# Side-chain swaps in a minibinder against an RNA pseudouridylate synthase

Target, an RNA pseudouridylate synthase from Actinomycetes: MPPKSPLPPRHGLQAAWVRTPDRDPHNALPWPTMRDFLLDKLGPARDFVDAMLERGEFVDERGRPWTGREVYRPHTFVWFHRELRDEAEVPGELTVIHRDDRIVVLDKPHFLSTIPRGRHVVQSAVVKARRMLDLPELSTAHRLDRGTAGVLLMTTEQRWRAAYHSIFRQPTTRKVYEVVAPVDPRLRFPVRVSSHLTKEVGVLQAERLEREPNAHTDIHLLEERGGWGRYEARPVTGKTHQIRMHFLELGIPLHNDPLYPEVRPTPIDDFSAPLGLLARELHFVDPVDGTERHFVSPRHLPWPTTPAPARDERAE

Starting minibinder, 65 residues: MSRLEKLVDKYAWIGVGGYSVISELELYYVPDVDDVADLTDEQKEEIADDLQELLDDMGPFAYLF

Predicted starting complex, target first:
Amino acid sequence: MPPKSPLPPRHGLQAAWVRTPDRDPHNALPWPTMRDFLLDKLGPARDFVDAMLERGEFVDERGRPWTGREVYRPHTFVWFHRELRDEAEVPGELTVIHRDDRIVVLDKPHFLSTIPRGRHVVQSAVVKARRMLDLPELSTAHRLDRGTAGVLLMTTEQRWRAAYHSIFRQPTTRKVYEVVAPVDPRLRFPVRVSSHLTKEVGVLQAERLEREPNAHTDIHLLEERGGWGRYEARPVTGKTHQIRMHFLELGIPLHNDPLYPEVRPTPIDDFSAPLGLLARELHFVDPVDGTERHFVSPRHLPWPTTPAPARDERAE
Amino acid sequence: MSRLEKLVDKYAWIGVGGYSVISELELYYVPDVDDVADLTDEQKEEIADDLQELLDDMGPFAYLF
């Protein structure tokens, strides 16, 4: 575990840190000074790093400022606060489905990030919920994609995080999603889609590989309207973008998906096209008291008002 | 070296917003990051998926400023 931050949280956000690597006999002095380390690791903004060093905004474990002129030290932590930017307010309510001493269950709107990421820092479910509920240790047990709305489980205190995170490995845990996607009359339901999915850090799309399947989703068609289908998706596994990829593999990509079949750049403040994906239900056995828990989002995905794409345009 | 071990080697140097590869591993999966080598191949692959999702969610490091 990293040492406790010497900087207090700011706006519901913990301080960032970087750490020098352990000494390697083959790489004994990779940087002459701590400034050289910071410039190498934080490098696209050299002027920001030097300005922060001058202002004493990088601190050691005792809260003492780094000057940057210190000789490089291995296994050494440097703490700082990231600069907050103005963020477009995400529309829709973040509401509480359930709260008790150990957990909070939220109904997350579309477009709201689960955790602070990139340009979505204060517009994240964790940061908003910490402030709204006055629960500074509130942490998520899992993550939903930014575009996905629905049930989001959080823990009230750090001591509960491991227990409630572990439920997503239990076979008794069930996740139920609502999906809006085109109808293809050549497909038969119910169906299980199985494939090998992987995702590289920094790459927007997940990738299907020709390997033994590691991802499985059970899909039922519930209702049809005007070339659009409302589906129920029950992922057996939890791979990144799994439901989105499995619908793409069927040739029926999700309504308003900005990444599948192709990446379509969307402005950060464009909230006009919510993804046709809702985390509708979460069922699990409580790892602390053994009771069955069942949480349901009151949201429903609207039917699209545009015509469904032609079948050949979806089959790529 | 497994995909998990590669992620740990590459990303164990940074923490953002209370999230890091080290804290995720040591909170949920292993008592110490050095114990990753003792995990089964199946365990390593599942943990690697979790860490890769976390690293994507932390975002590009250029946004630290």

The site was broad and rich in basic residues. Binder helix 2 lay between the target's N-terminus, its Arg143 and its helix bearing Arg161 and His165. Binder helix 4 faced the target loops carrying Arg117, Arg143, Lys199 to Gly202 and Lys239. The loop after binder helix 1 ran along the target strand from Trp17 to Arg19, and the binder's C-terminus reached a hydrophobic patch around target Phe48.

All structures and outcomes here were computed, and none was tested in the laboratory. Each variant was compared with the template, meaning the best design up to that point.

## Helix 2 and the following loop

Glu26Asp underperformed the starting design by a wide margin in silico. Binder Glu26 had rested against target Met1 and hydrogen-bonded to its backbone. Aspartate keeps the charge but is a methylene shorter, so it may have lacked the reach, although the variant could not be placed reliably enough to check.

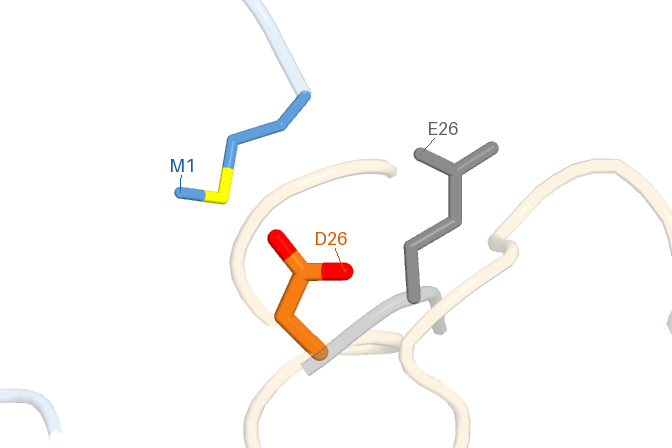
Glu26Asp beside target Met1, with the old side chain gray, the new one orange and the target's residues blue. Throughout, dashed lines are the polar contacts of just the one model drawn; the discussion ignores those that don't recur across predictions.

Tyr29Glu was predicted to be harmless but no improvement, and the template stayed. Binder Tyr29 had leaned on target His165, whereas the glutamate found no lasting partner. Binder Leu27 picked up His165 and binder Glu24 gained a salt bridge to target Arg161, which may have offset the losses here and elsewhere.

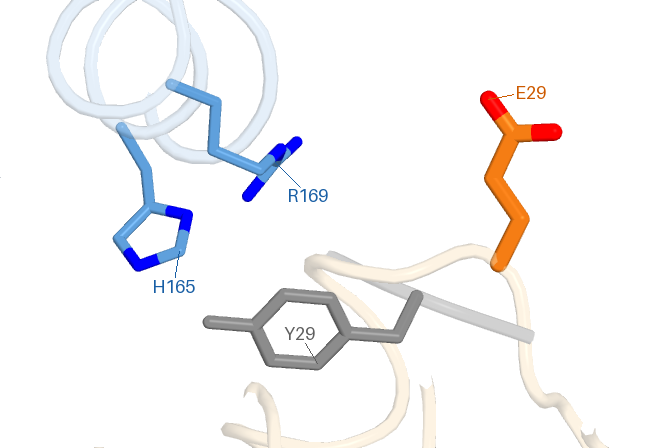
Tyr29Glu with target His165 and Arg169.

## The C-terminus and helix 4

Phe65Leu came out behind in the prediction. The binder's terminal phenylalanine had nestled among target Leu42, Ala45, Phe48 and Met52, and with leucine the complex had no dependable arrangement. Both side chains are hydrophobic, so the patch probably needed the size or flat face of the ring.

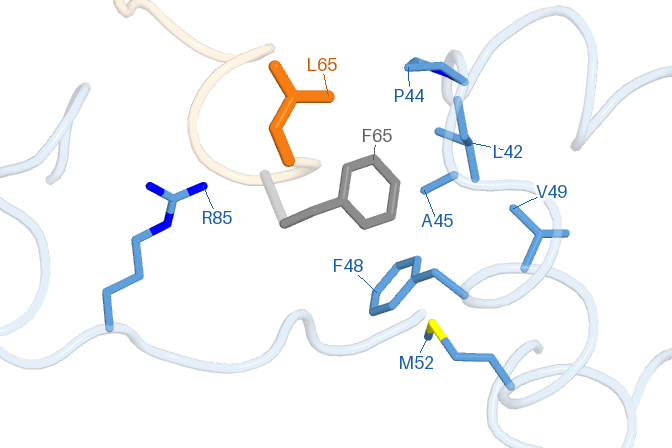
Phe65Leu with target residues including Leu42, Ala45, Phe48 and Met52.

The calculation strongly disfavored Ile47Glu. Binder Ile47, in helix 4, had made no persistent contact with the target, and the variant's placement was uncertain, so contacts did not explain the result. A charge here may have disturbed the binder's own hydrophobic packing.

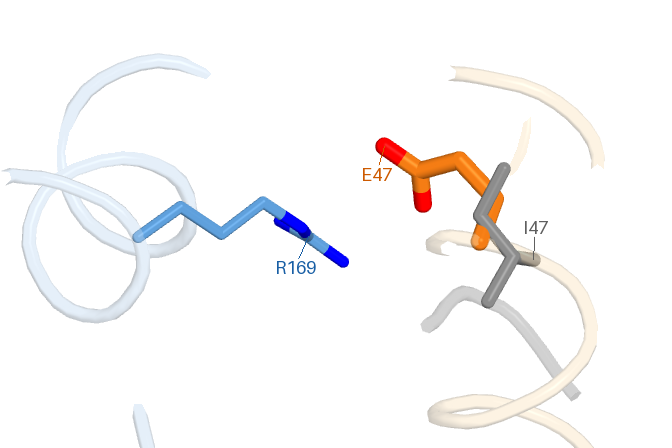
Ile47Glu with target Arg169.

Gln52Thr outperformed the starting design by far in silico and became the template. Binder Gln52 had hydrogen-bonded to the backbone of target Lys199 and lain against Glu200 and Val201. Threonine gave up the bond but fitted against that whole stretch, suggesting that a compact, beta-branched side chain suited the loop. Farther away, binder Tyr19 gained a hydrogen bond to the backbone of target Thr140, and binder Ile22 met target Trp17.

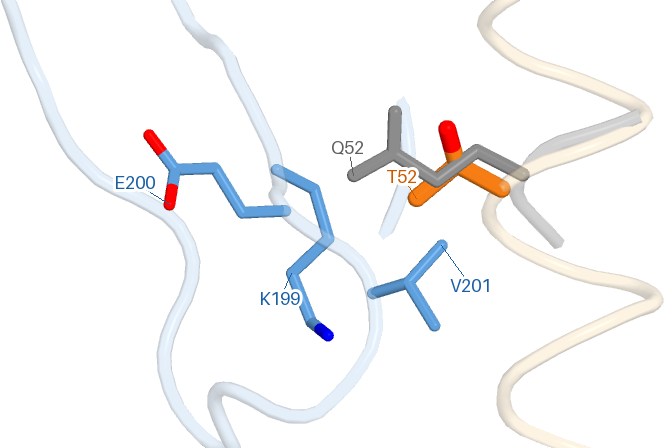
Gln52Thr beside target Lys199, Glu200 and Val201.

## Around target Arg143 and the Trp17 strand

Glu24Met came out far behind this template in the prediction. Binder Glu24, in helix 2, had formed a salt bridge with target Arg143, while the neutral methionine held no stable contact. Hydrogen bonds from binder Tyr19 to target Thr140 and from binder Tyr63 to target Arg82 also disappeared. Losing a charge pair with no new one to replace it was a plausible cause.

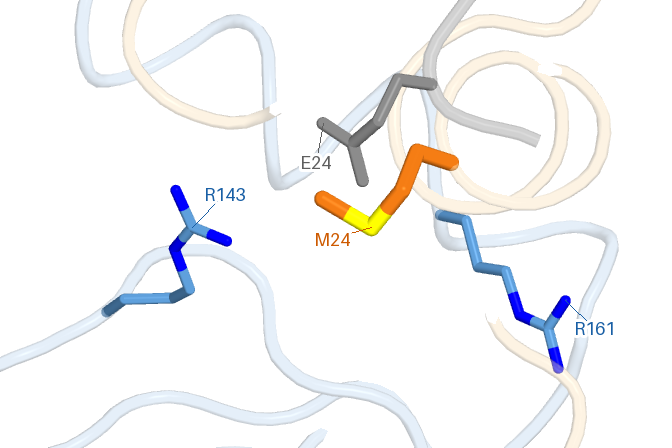
Glu24Met with target Arg143 and Arg161.

Trp13Leu+Ala62Ile was predicted to be very harmful. Binder Trp13 had covered target Val18 and Lys41 while pairing its backbone with target Arg19, and binder Ala62 had only grazed target Pro44. No trustworthy pose emerged for the variant. Removing the indole may have loosened the strand pairing, or isoleucine may have crowded its surroundings, but the effects could not be separated.

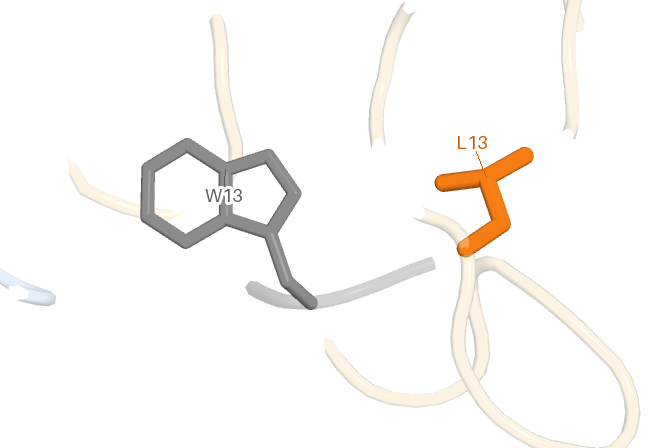
Trp13Leu, with the old binder superimposed on the new pose and no target residue near enough to draw.

Ile22Tyr+Tyr63Glu was favored by the calculation, and both swaps were carried forward. Binder Tyr22 lay against target Met1, Pro2 and Trp17, as the isoleucine had. Binder Tyr63 had rested on target Gly118 and Arg119 and made a backbone hydrogen bond to Arg82, whereas glutamate only brushed target Arg85, Gly118 and Arg119. Binder Asp32 also gained a hydrogen bond to target Met1, as did binder Tyr29 to target Ala163. A broader ring at position 22 or an acid near the arginines could have helped, but neither was tested alone.

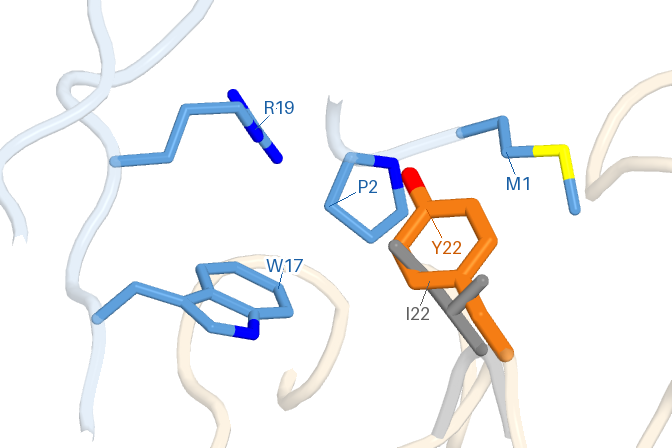
Ile22Tyr with target Met1, Pro2, Trp17 and Arg19.

Glu53Asp came out level in the prediction and was not kept. Binder Glu53 had formed a salt bridge with target Arg143 and a hydrogen bond with target Thr240, and the shorter aspartate retained only the hydrogen bond. That bridge seemed dispensable, perhaps because other binder acids lay near the arginine.

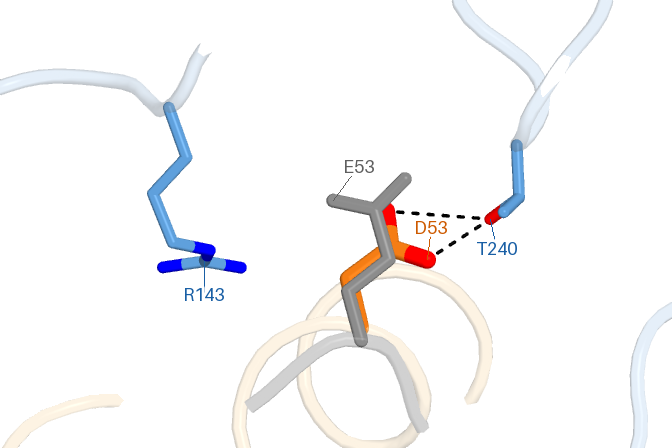
Glu53Asp with target Arg143 and Thr240.

Glu24Met, now made on the template containing Ile22Tyr+Tyr63Glu, came out ahead in the prediction and was adopted. The salt bridge from binder position 24 to target Arg143 was again lost, with methionine only skimming the arginine. This time, however, binder Asp50 formed its own bridge to Arg143, binder Tyr11 met target Val201, and binder Asp56 gained a backbone hydrogen bond to target Arg117. The replacement charge pair may explain why the same swap had opposite outcomes on different templates.

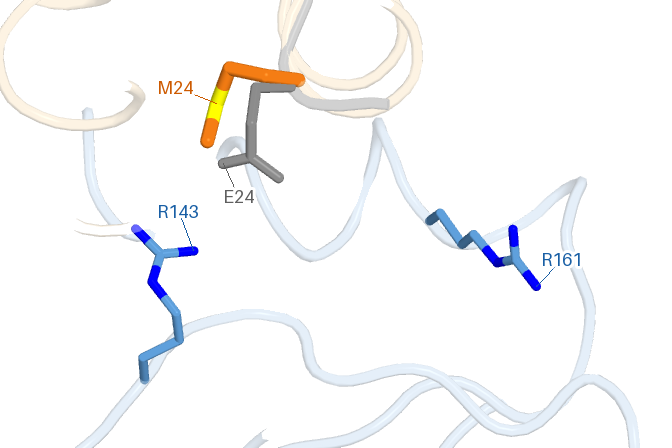
Glu24Met shown with target Arg143 and Arg161.

## Target loop Lys199 to Val201

Thr52Tyr+Glu53Tyr underperformed in silico. Binder Tyr52 kept target Val201 but lost the threonine's contact with Lys199 and Glu200. Binder Tyr53 lay on target Arg143 and Thr240, removing both the salt bridge to Arg143 and a like-charge approach to target Asp145. The bridge from binder Asp50 to Arg143 went too. Excess bulk and lost charge pairing were both possible causes.

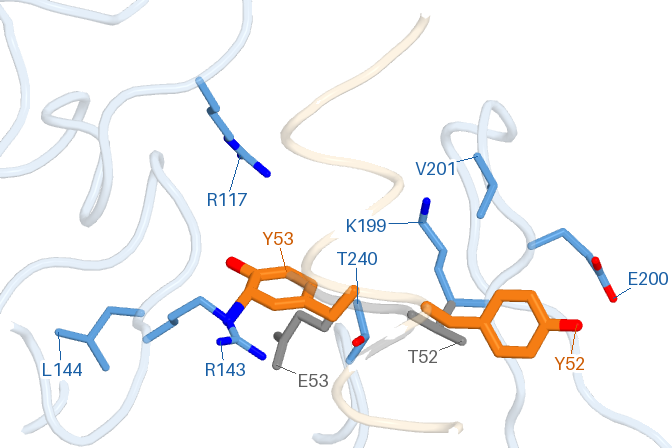
Thr52Tyr+Glu53Tyr with target residues including Arg143, Lys199, Glu200, Val201 and Thr240.

The calculation was indifferent to Thr52Val, so threonine stayed. Valine sat against target Lys199, Glu200 and Val201 just as threonine had, although binder Asp56 and Asp57 lost polar links to target Arg117. Since valine has nearly the same shape without a hydroxyl, shape probably mattered more here than hydrogen bonding.

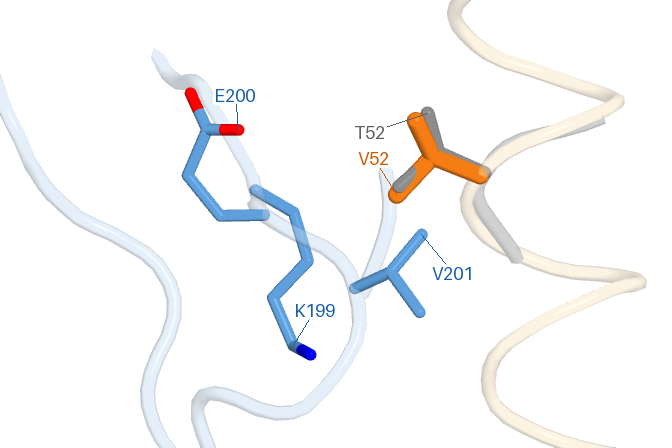
Thr52Val beside target Lys199, Glu200 and Val201.

## Around target His165 and Gly118

Tyr28Thr+Met58Val was heavily disfavored by the calculation. Binder Tyr28 had lain across target His165 and Arg169, while threonine offered only a backbone hydrogen bond to Arg169. Binder Met58 had paired its backbone with target Gly118, and valine made no lasting contact. A new salt bridge from binder Glu46 to target Arg169 evidently did not compensate. Either swap, or both, could have been responsible.

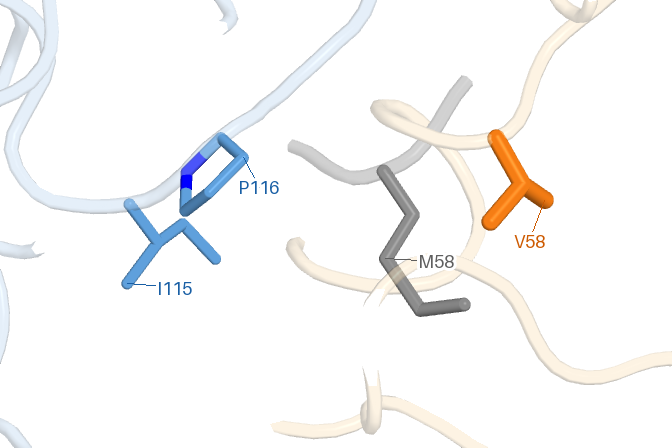
Met58Val with target Ile115 and Pro116.

## The target's N-terminus and Trp17

Tyr22Met+Leu64Asp fell far behind in the prediction. Binder Met22 still reached target Met1 and Pro2 but lost Trp17. Binder Asp64 kept the backbone hydrogen bond to target Arg82, gave up leucine's packing against it, and engaged target Gly118 instead. Both swaps reduced nonpolar contact with former partners, so neither could be singled out.

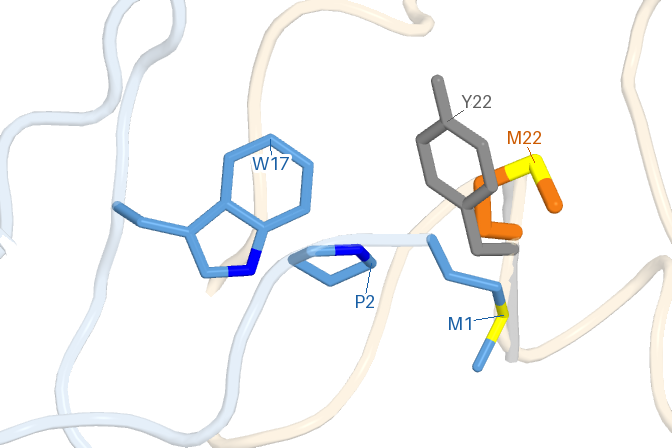
Tyr22Met with target Met1, Pro2 and Trp17.

Tyr22Leu was predicted to be harmful. Leucine kept target Pro2 and Trp17 and added Phe77, but let go of Met1. Binder Tyr19 gained hydrogen bonds to target Ser139 and Thr140, while binder Tyr29 lost its bond to target Ala163. Spanning from Met1 to Trp17 on the target appeared to matter more than hydrophobicity alone.

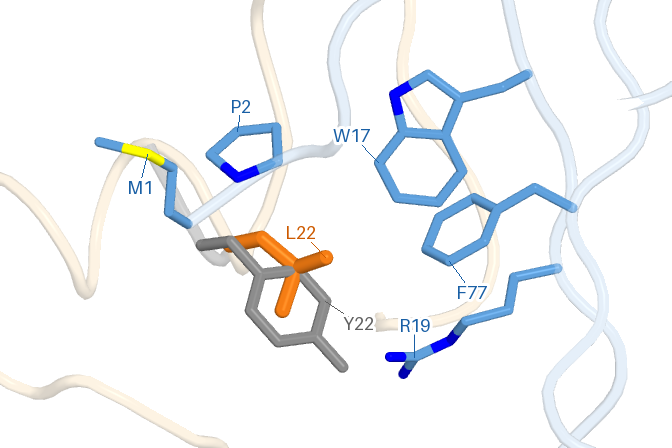
Tyr22Leu with target Met1, Pro2, Trp17, Arg19 and Phe77.

Tyr22Val underperformed severely in silico. Of the tyrosine's target partners, valine retained only Met1, and hydrogen bonds from binder Glu26, Tyr29 and Met58 also vanished. Valine was probably too short to reach target Pro2 and Trp17 as well.

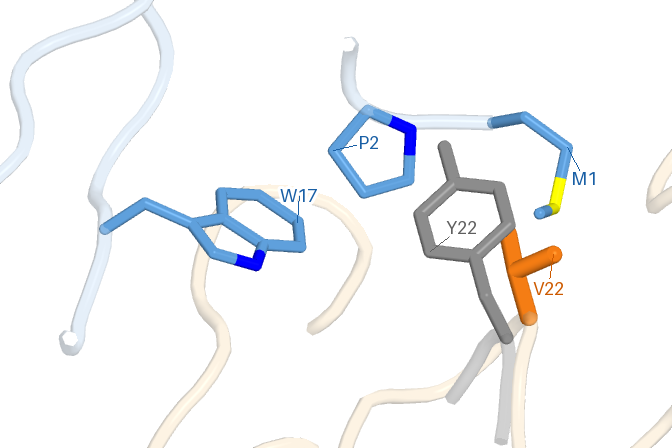
Tyr22Val with target Met1, Pro2 and Trp17.

Leu7Ser+Tyr22Gly was strongly disfavored by the calculation. Binder position 7, in helix 1, only grazed target Val201 with either residue, whereas binder Gly22 lost all of the tyrosine's packing. That fitted the other position 22 variants, but glycine can also destabilize a helix and serine may have weakened the binder's core, so the cause remained unresolved.

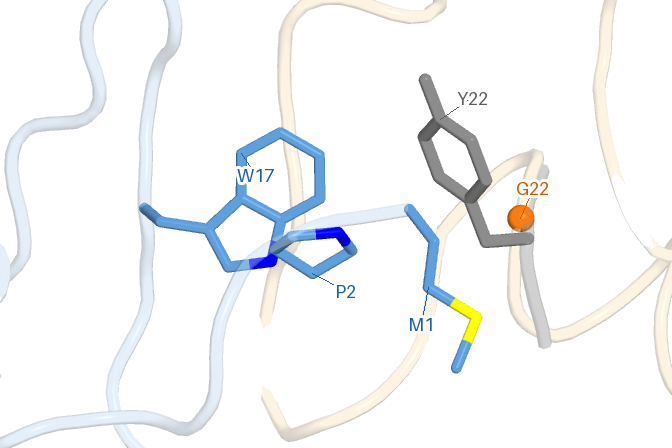
Tyr22Gly with target Met1, Pro2 and Trp17.

## The whole interface

The best design overall carried Ile22Tyr+Glu24Met+Gln52Thr+Tyr63Glu. It came out far ahead of the starting design in the prediction, with a confidently modelled interface.

Final sequence: MSRLEKLVDKYAWIGVGGYSVYSMLELYYVPDVDDVADLTDEQKEEIADDLTELLDDMGPFAELF

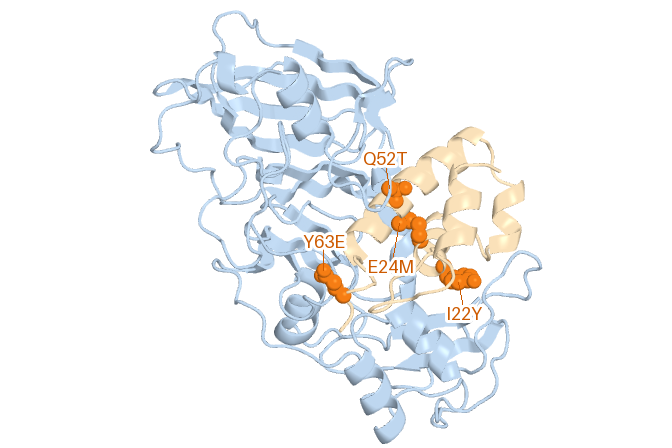
The final complex, with the target pale blue, the binder pale orange and the side chains that differ from the start as orange spheres.

The predictions favored an aromatic side chain at binder position 22, spanning target Met1, Pro2 and Trp17, and phenylalanine over leucine at binder position 65, in the patch around target Phe48. At binder position 52 they favored compact threonine or valine against target Lys199 to Val201. Binder Trp13, Tyr28, Met58 and Leu64 looked worth keeping, as did Glu63, though each was changed only in a pair.

In the modelled complex, binder Asp49, Asp50, Glu53, Asp56 and Asp57 supplied the acids for target Arg117, Arg143, Lys199 and Lys239. Methionine at binder position 24 was favored only on the template where Asp50 took up a bridge to Arg143. Tyr29Glu and Glu53Asp were tolerated where tried. The calculations argued against replacing binder Tyr22 or Phe65 with smaller aliphatic residues, shortening binder Glu26, putting an acid in place of binder Ile47, or placing tyrosines at binder positions 52 and 53 together.